Interviewer: What surface does the binder cover on this target, an ester cyclase?

Designer: It covers the face of a beta sheet and a short helix nearby, where hydrophobic side chains lie among charged ones. The structures and binding effects here are all computed, so they are presumably sensible estimates, but none is a measurement.

Interviewer: The target sequence is: MRMKNVKTMLASLALLCLVSCTDKSAKAVIEEQGKAESVQQAETLDAFYRRYIAAANARDLDAIAGMVSDDVIINGVKKKKEDSVGGFQYILDAVPDYEWKIEDLFTDGERIACRLTDTGTPTKTFLGNEPTGASISITEFASYRVRNGKFIEMWYLIDAAQVKEQLKK

The starting design, an 83-residue minibinder, is: SERLRRRLRALRRRADRLPPSVSSAQAREILAFFEVFARRAGGDEELLVRLAEQLVDALISEGVPGARPVIARIVEIVEERIR

The first round combines p.Glu29Phe in binder helix 2 with p.Leu55Trp in helix 3. What happens?

Designer: Glu29 forms a salt bridge with the target's Arg111, hydrogen-bonds to Ser143 and lies against Trp155, close to the like-charged Glu153. Leu55 rests on target Phe141. The pair is predicted to impair binding severely, and no reliable bound arrangement emerges. Lost polar contacts or added bulk could be responsible. The starting design remains the parent, the best so far, on which each new round builds.

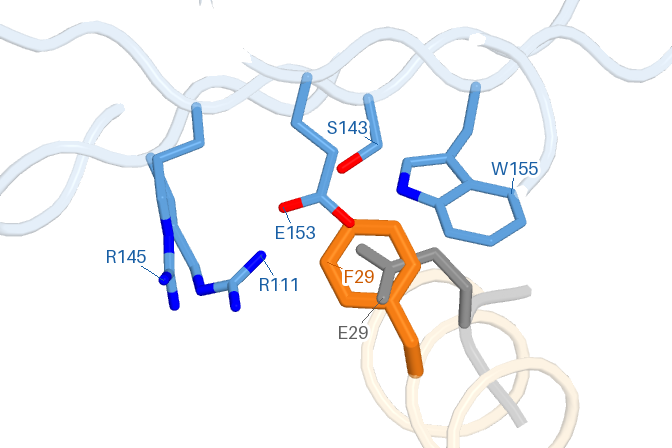
The binder's p.Glu29Phe change is shown with the old side chain gray, the new one orange, and target residues including Arg111, Ser143 and Trp155 blue. In every panel, a dashed line is a polar contact in that particular model; some don't hold up in repeat predictions, and the text doesn't count them.

Interviewer: What about p.Phe37Tyr?

Designer: Phe37, in helix 2, contacts the target's Asp104, Phe106 and Arg115. Predicted binding is about the same, so the parent stays. Tyrosine keeps Phe106 and hydrogen-bonds to Asp104, but leaves Arg115, while binder Phe33 loses target Ala142. The gains and losses may cancel.

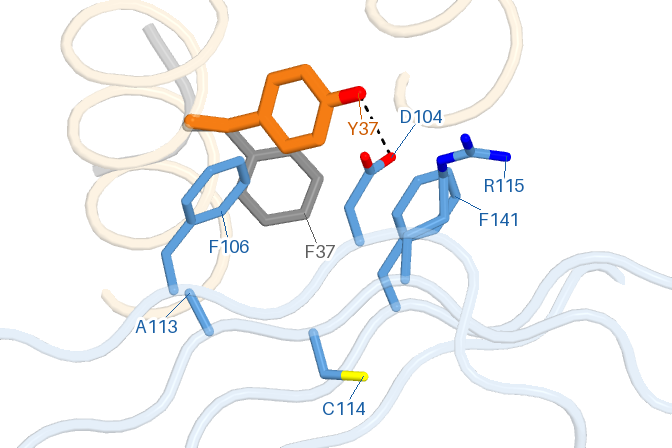
The p.Phe37Tyr change appears with target Asp104, Phe106 and Arg115.

Interviewer: How does p.Leu55Ile fare?

Designer: Replacing the leucine that sits on target Phe141 is expected to hurt. Isoleucine still touches that ring, and binder Ser61 gains target Ala161, so the contacts don't explain it. Branching close to the backbone may suit this helical site less well.

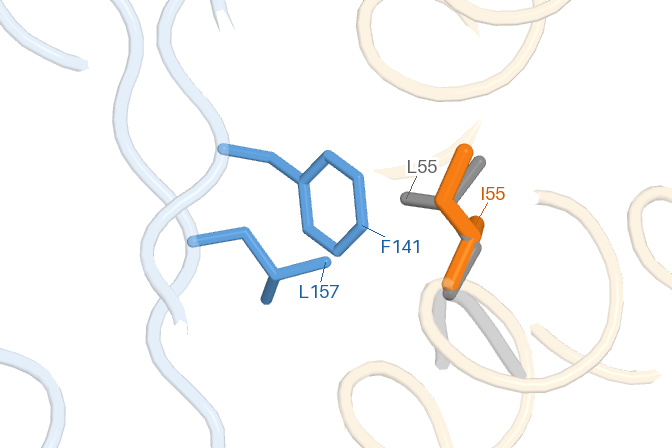
The p.Leu55Ile change is shown beside target Phe141 and Leu157.

Interviewer: And p.Glu35Gly?

Designer: Glu35, in helix 2, has no consistent contact with the target. The change is expected to make little difference and isn't kept. Glycine finds no partner either, probably because the position lies outside the interface, although binder Phe37 now reaches target Phe141.

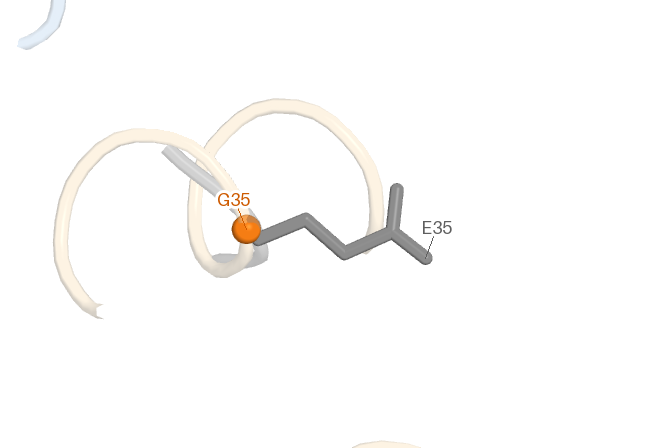
The p.Glu35Gly change is shown with no target residue near enough to draw.

Interviewer: What does p.Leu55Phe do?

Designer: It puts a ring in place of the leucine against target Phe141, and it is predicted to impair binding. The binder can't be placed with confidence. Aromatic rings can stack well, but there may be too little room here.

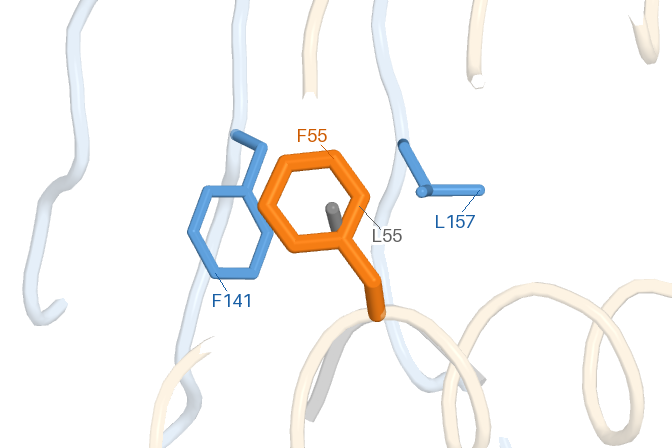
Target Phe141 and Leu157 are drawn around p.Leu55Phe.

Interviewer: Suppose p.Arg40Phe and p.Asp57Asn come together?

Designer: Arg40, in helix 2, lies on the target's Phe106, hydrogen-bonds to the Thr107 backbone and forms a salt bridge with Asp108. Asp57, in helix 3, sits near the like-charged target Asp159. Together the changes are expected to hurt. The bound position becomes uncertain. Losing arginine's polar contacts may outweigh any relief of repulsion, but neither change is seen alone.

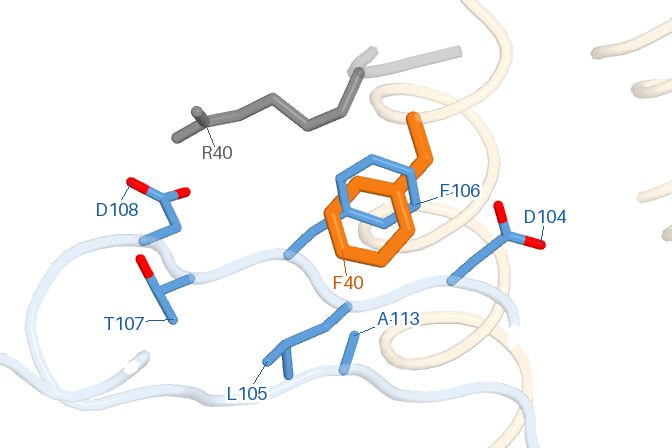
The p.Arg40Phe change is overlaid on the parent's pose, with target Phe106, Thr107 and Asp108.

Interviewer: What comes of p.Leu51Ala?

Designer: Leu51, in helix 3, leans on target Arg115. Binding is predicted to hold roughly steady, and the parent stays. Alanine only grazes target Phe141. Binder Leu47 gains target Asp104 and binder Gln54 hydrogen-bonds to target Arg115, while binder Glu29 loses its hydrogen bond to target Ser143 and binder Glu62 nears the like-charged target Asp159. These shifts perhaps balance out.

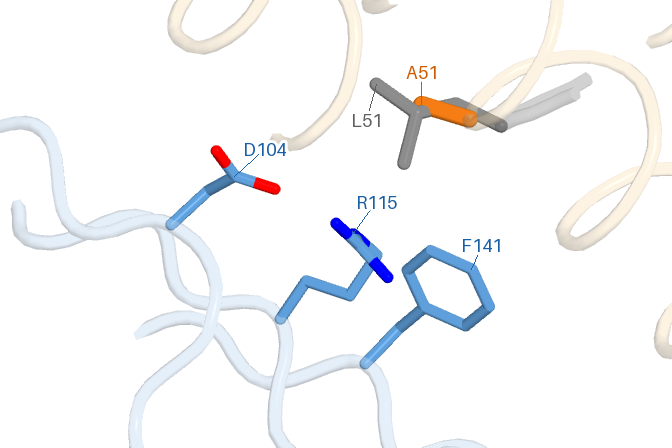
The p.Leu51Ala change appears with target Asp104, Arg115 and Phe141.

Interviewer: And p.Phe37Ile?

Designer: This removes the ring touching target Asp104, Phe106 and Arg115. It is expected neither to help nor to hurt, and isn't carried forward. Isoleucine retains only Phe106. Phenylalanine and tyrosine share that contact, suggesting it is the one that matters here.

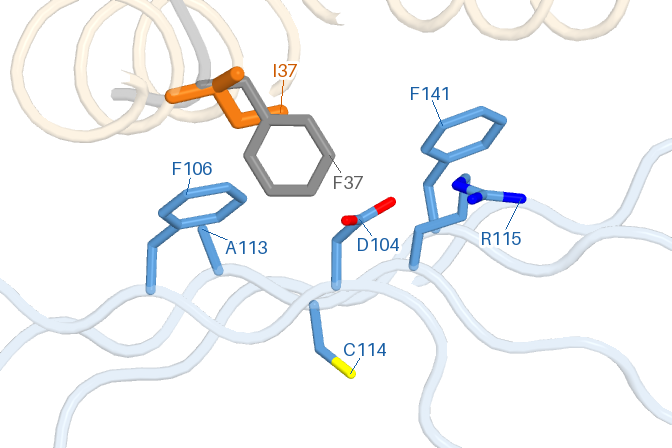
The p.Phe37Ile change is shown near target Phe106, Ala113 and Arg115.

Interviewer: What about p.Val36Pro?

Designer: Val36 covers target Ala113. Proline is predicted to impair binding, and leaves no dependable picture of the complex. It lacks the backbone hydrogen that a helix uses for bonding, so it probably distorts helix 2.

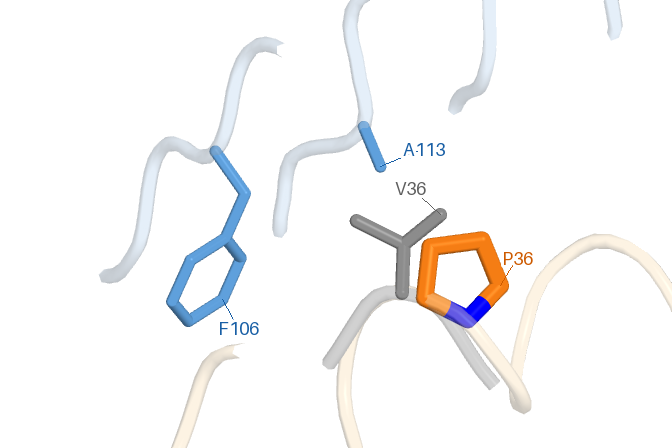
Target Phe106 and Ala113 are drawn beside p.Val36Pro.

Interviewer: How does p.Leu55Tyr compare with the parent?

Designer: The parent has leucine against target Phe141, and tyrosine there is expected to hurt. The placement is too uncertain to read contacts from. Taken with isoleucine and phenylalanine, this suggests a site that suits leucine's particular shape.

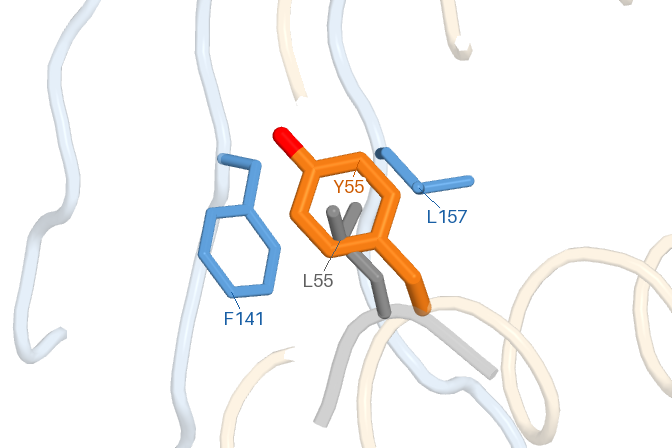
The p.Leu55Tyr change appears with target Phe141 and Leu157.

Interviewer: What happens with p.Leu51Ile?

Designer: Leu51 touches target Arg115. Its isomer is predicted to improve binding, and this design becomes the parent. Isoleucine touches the same arginine, so the contacts offer no explanation. Since alanine makes little difference, leucine may contribute little here, whereas isoleucine's shape may fit more closely.

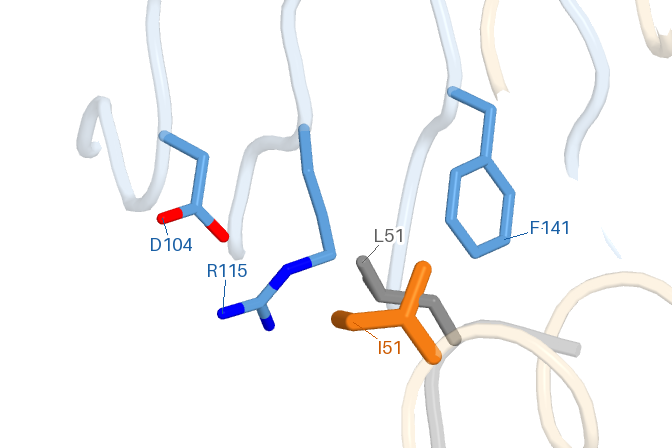
The p.Leu51Ile change is shown with target Asp104, Arg115 and Phe141.

Interviewer: On that parent, what does p.Gln54Ala do?

Designer: Gln54, in helix 3, lies against target Phe141. Shortening it is expected to hurt. Alanine still reaches the ring, but presumably covers less of it, and its side chain can't form hydrogen bonds.

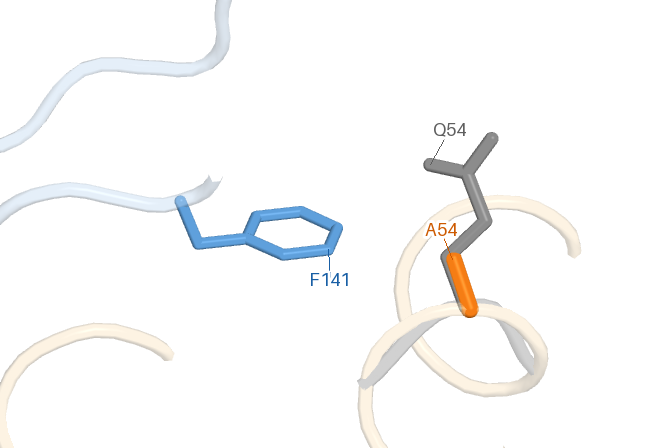
The p.Gln54Ala change appears beside target Phe141, with the old binder overlaid on the new pose.

Interviewer: And p.Phe33Met?

Designer: Phe33, in helix 2, sits on the target's Ala113, Cys114 and Phe141. Methionine is predicted to improve binding greatly, and is carried forward. It keeps Ala113 and Phe141, trading Cys114 for Ala142 and Ser143. The binder's Glu29, Val36 and Phe37 gain packing against target Ser143, Asp108 and Ala113 respectively, while binder Ile51 leaves target Arg115. A flexible chain may follow this patch of mostly small residues better than a rigid ring, letting the helix settle.

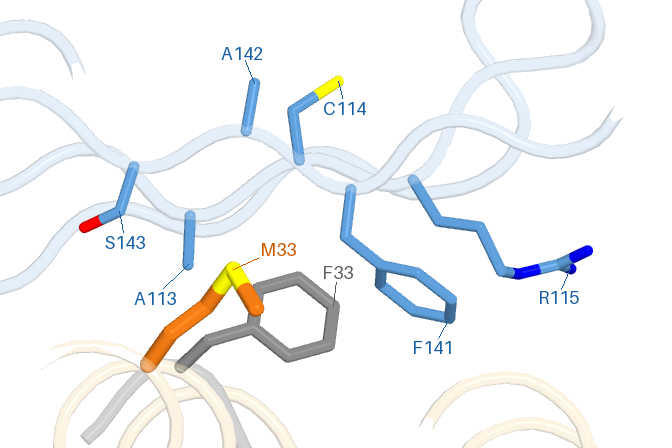
The p.Phe33Met change is shown among target Ala113, Phe141, Ala142 and Ser143.

Interviewer: What about p.Gln26Met together with p.Arg40Lys?

Designer: Gln26, in helix 2, just brushes target Trp155, Tyr156 and Leu157. In this parent, Arg40 contacts target Phe106 and hydrogen-bonds to the Thr107 backbone. The pair is expected to help, and both changes join the parent. Met26 rests against target Asn75 and Trp155. Lys40 keeps arginine's contacts and adds packing against target Asp108, though binder Ser61 loses a hydrogen bond to the backbone of target Ala160. Methionine plausibly suits the tryptophan's nonpolar face, but the credit can't be assigned to either change.

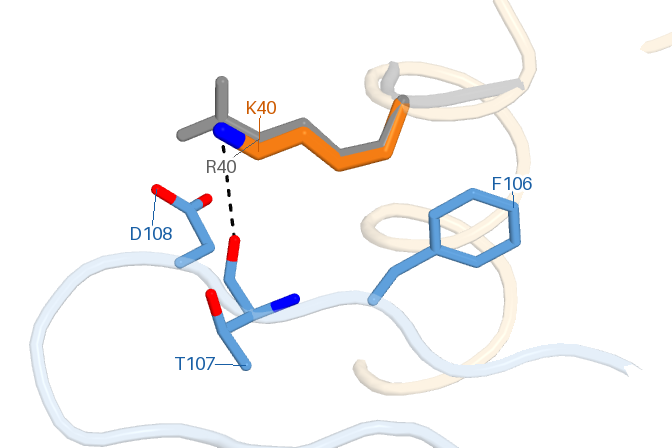
The p.Arg40Lys change appears with target Phe106, Thr107 and Asp108, the old binder overlaid on the new pose.

Interviewer: How does p.Leu47Arg fare?

Designer: Leu47, in helix 3, touches target Asp104. Predicted binding is essentially unchanged, so leucine stays. Arginine makes a salt bridge with that aspartate, but the cost of shedding water and fixing a long side chain may offset it.

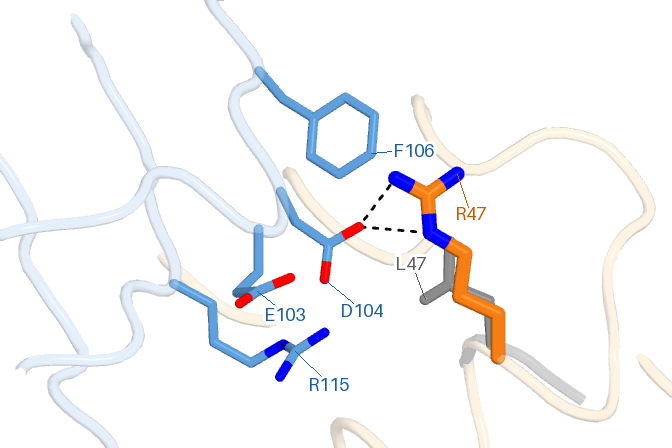
Target Glu103, Asp104, Phe106 and Arg115 are drawn around p.Leu47Arg.

Interviewer: And p.Ala41Asp?

Designer: Ala41, in helix 2, makes glancing contact with target Phe106. Aspartate is predicted to impair binding. It finds no steady partner. Binder Val36 and Lys40 lose target Asp108, and binder Leu47 loses target Asp104, although binder Ile51 regains target Arg115. A negative charge may push this part of the binder away from those acidic residues.

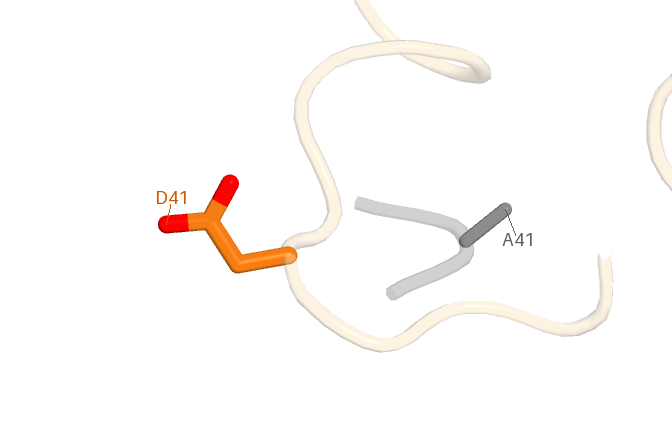
The p.Ala41Asp change is shown with the old binder overlaid on the new pose and no target residue near enough to draw.

Interviewer: What if p.Val36Ile accompanies p.Leu47Arg?

Designer: Val36 touches target Asp108 and Ala113, and Leu47 touches target Asp104. The combination is expected to leave binding about the same, and neither change is kept. Ile36 adds target Arg111 to valine's contacts, and Arg47 again bridges to target Asp104. Since the arginine alone is neutral too, the larger isoleucine seems merely tolerated.

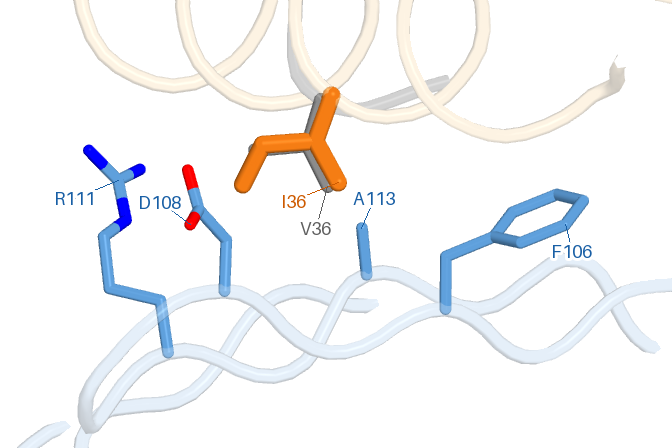
The p.Val36Ile change appears with target Phe106, Asp108, Arg111 and Ala113.

Interviewer: Which design comes out best overall?

Designer: The one carrying p.Gln26Met, p.Phe33Met, p.Arg40Lys and p.Leu51Ile. Together they are predicted to improve binding greatly over the start, and the interface is modelled with confidence.

Its sequence is: SERLRRRLRALRRRADRLPPSVSSAMAREILAMFEVFARKAGGDEELLVRIAEQLVDALISEGVPGARPVIARIVEIVEERIR

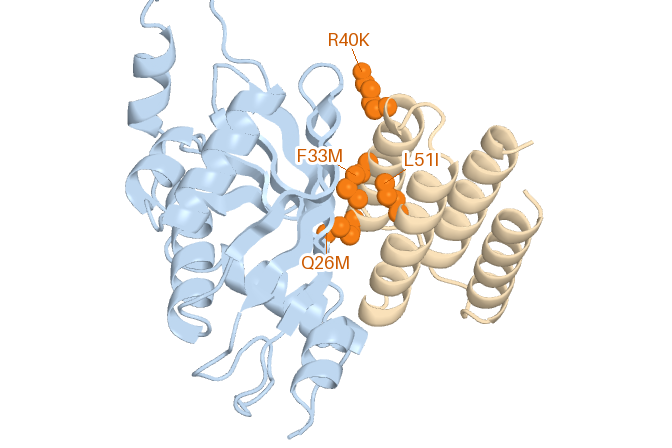
The whole final complex is shown with the target pale blue, the binder pale orange, and side chains that differ from the start as orange spheres.

Interviewer: So what does this target want from a binder?

Designer: The predictions favor two helices laying well-fitted hydrophobic side chains across the sheet. On binder helix 2, the clearest preference is for flexible Met33 over target Ala113 and Phe141. Position 37 accepts phenylalanine, tyrosine or isoleucine against target Phe106, and position 36 takes valine or isoleucine over target Ala113. Met26 on target Trp155 and Lys40 by target Phe106 and Asp108 are favored as a pair.

On binder helix 3, they favor isoleucine at 51, glutamine over alanine at 54 and leucine at 55, all gathered around target Phe141. In the final model, Gln54 also hydrogen-bonds to target Arg115 and Thr139. The binder's Ile30, Ala58 and Leu59 cover target Leu157, and its Glu29 and Arg39 form salt bridges with target Arg111 and Asp108, though no round isolates their contributions.

The predictions argue against rings or isoleucine at binder position 55, proline at 36 and aspartate at 41. Replacing the charged residues at 29 or 40 with phenylalanine also looks risky, on the evidence of paired changes only. An extra hydrogen bond or salt bridge brings no predicted gain at 37 or 47, so the fit of the hydrophobic side chains appears to deserve attention first.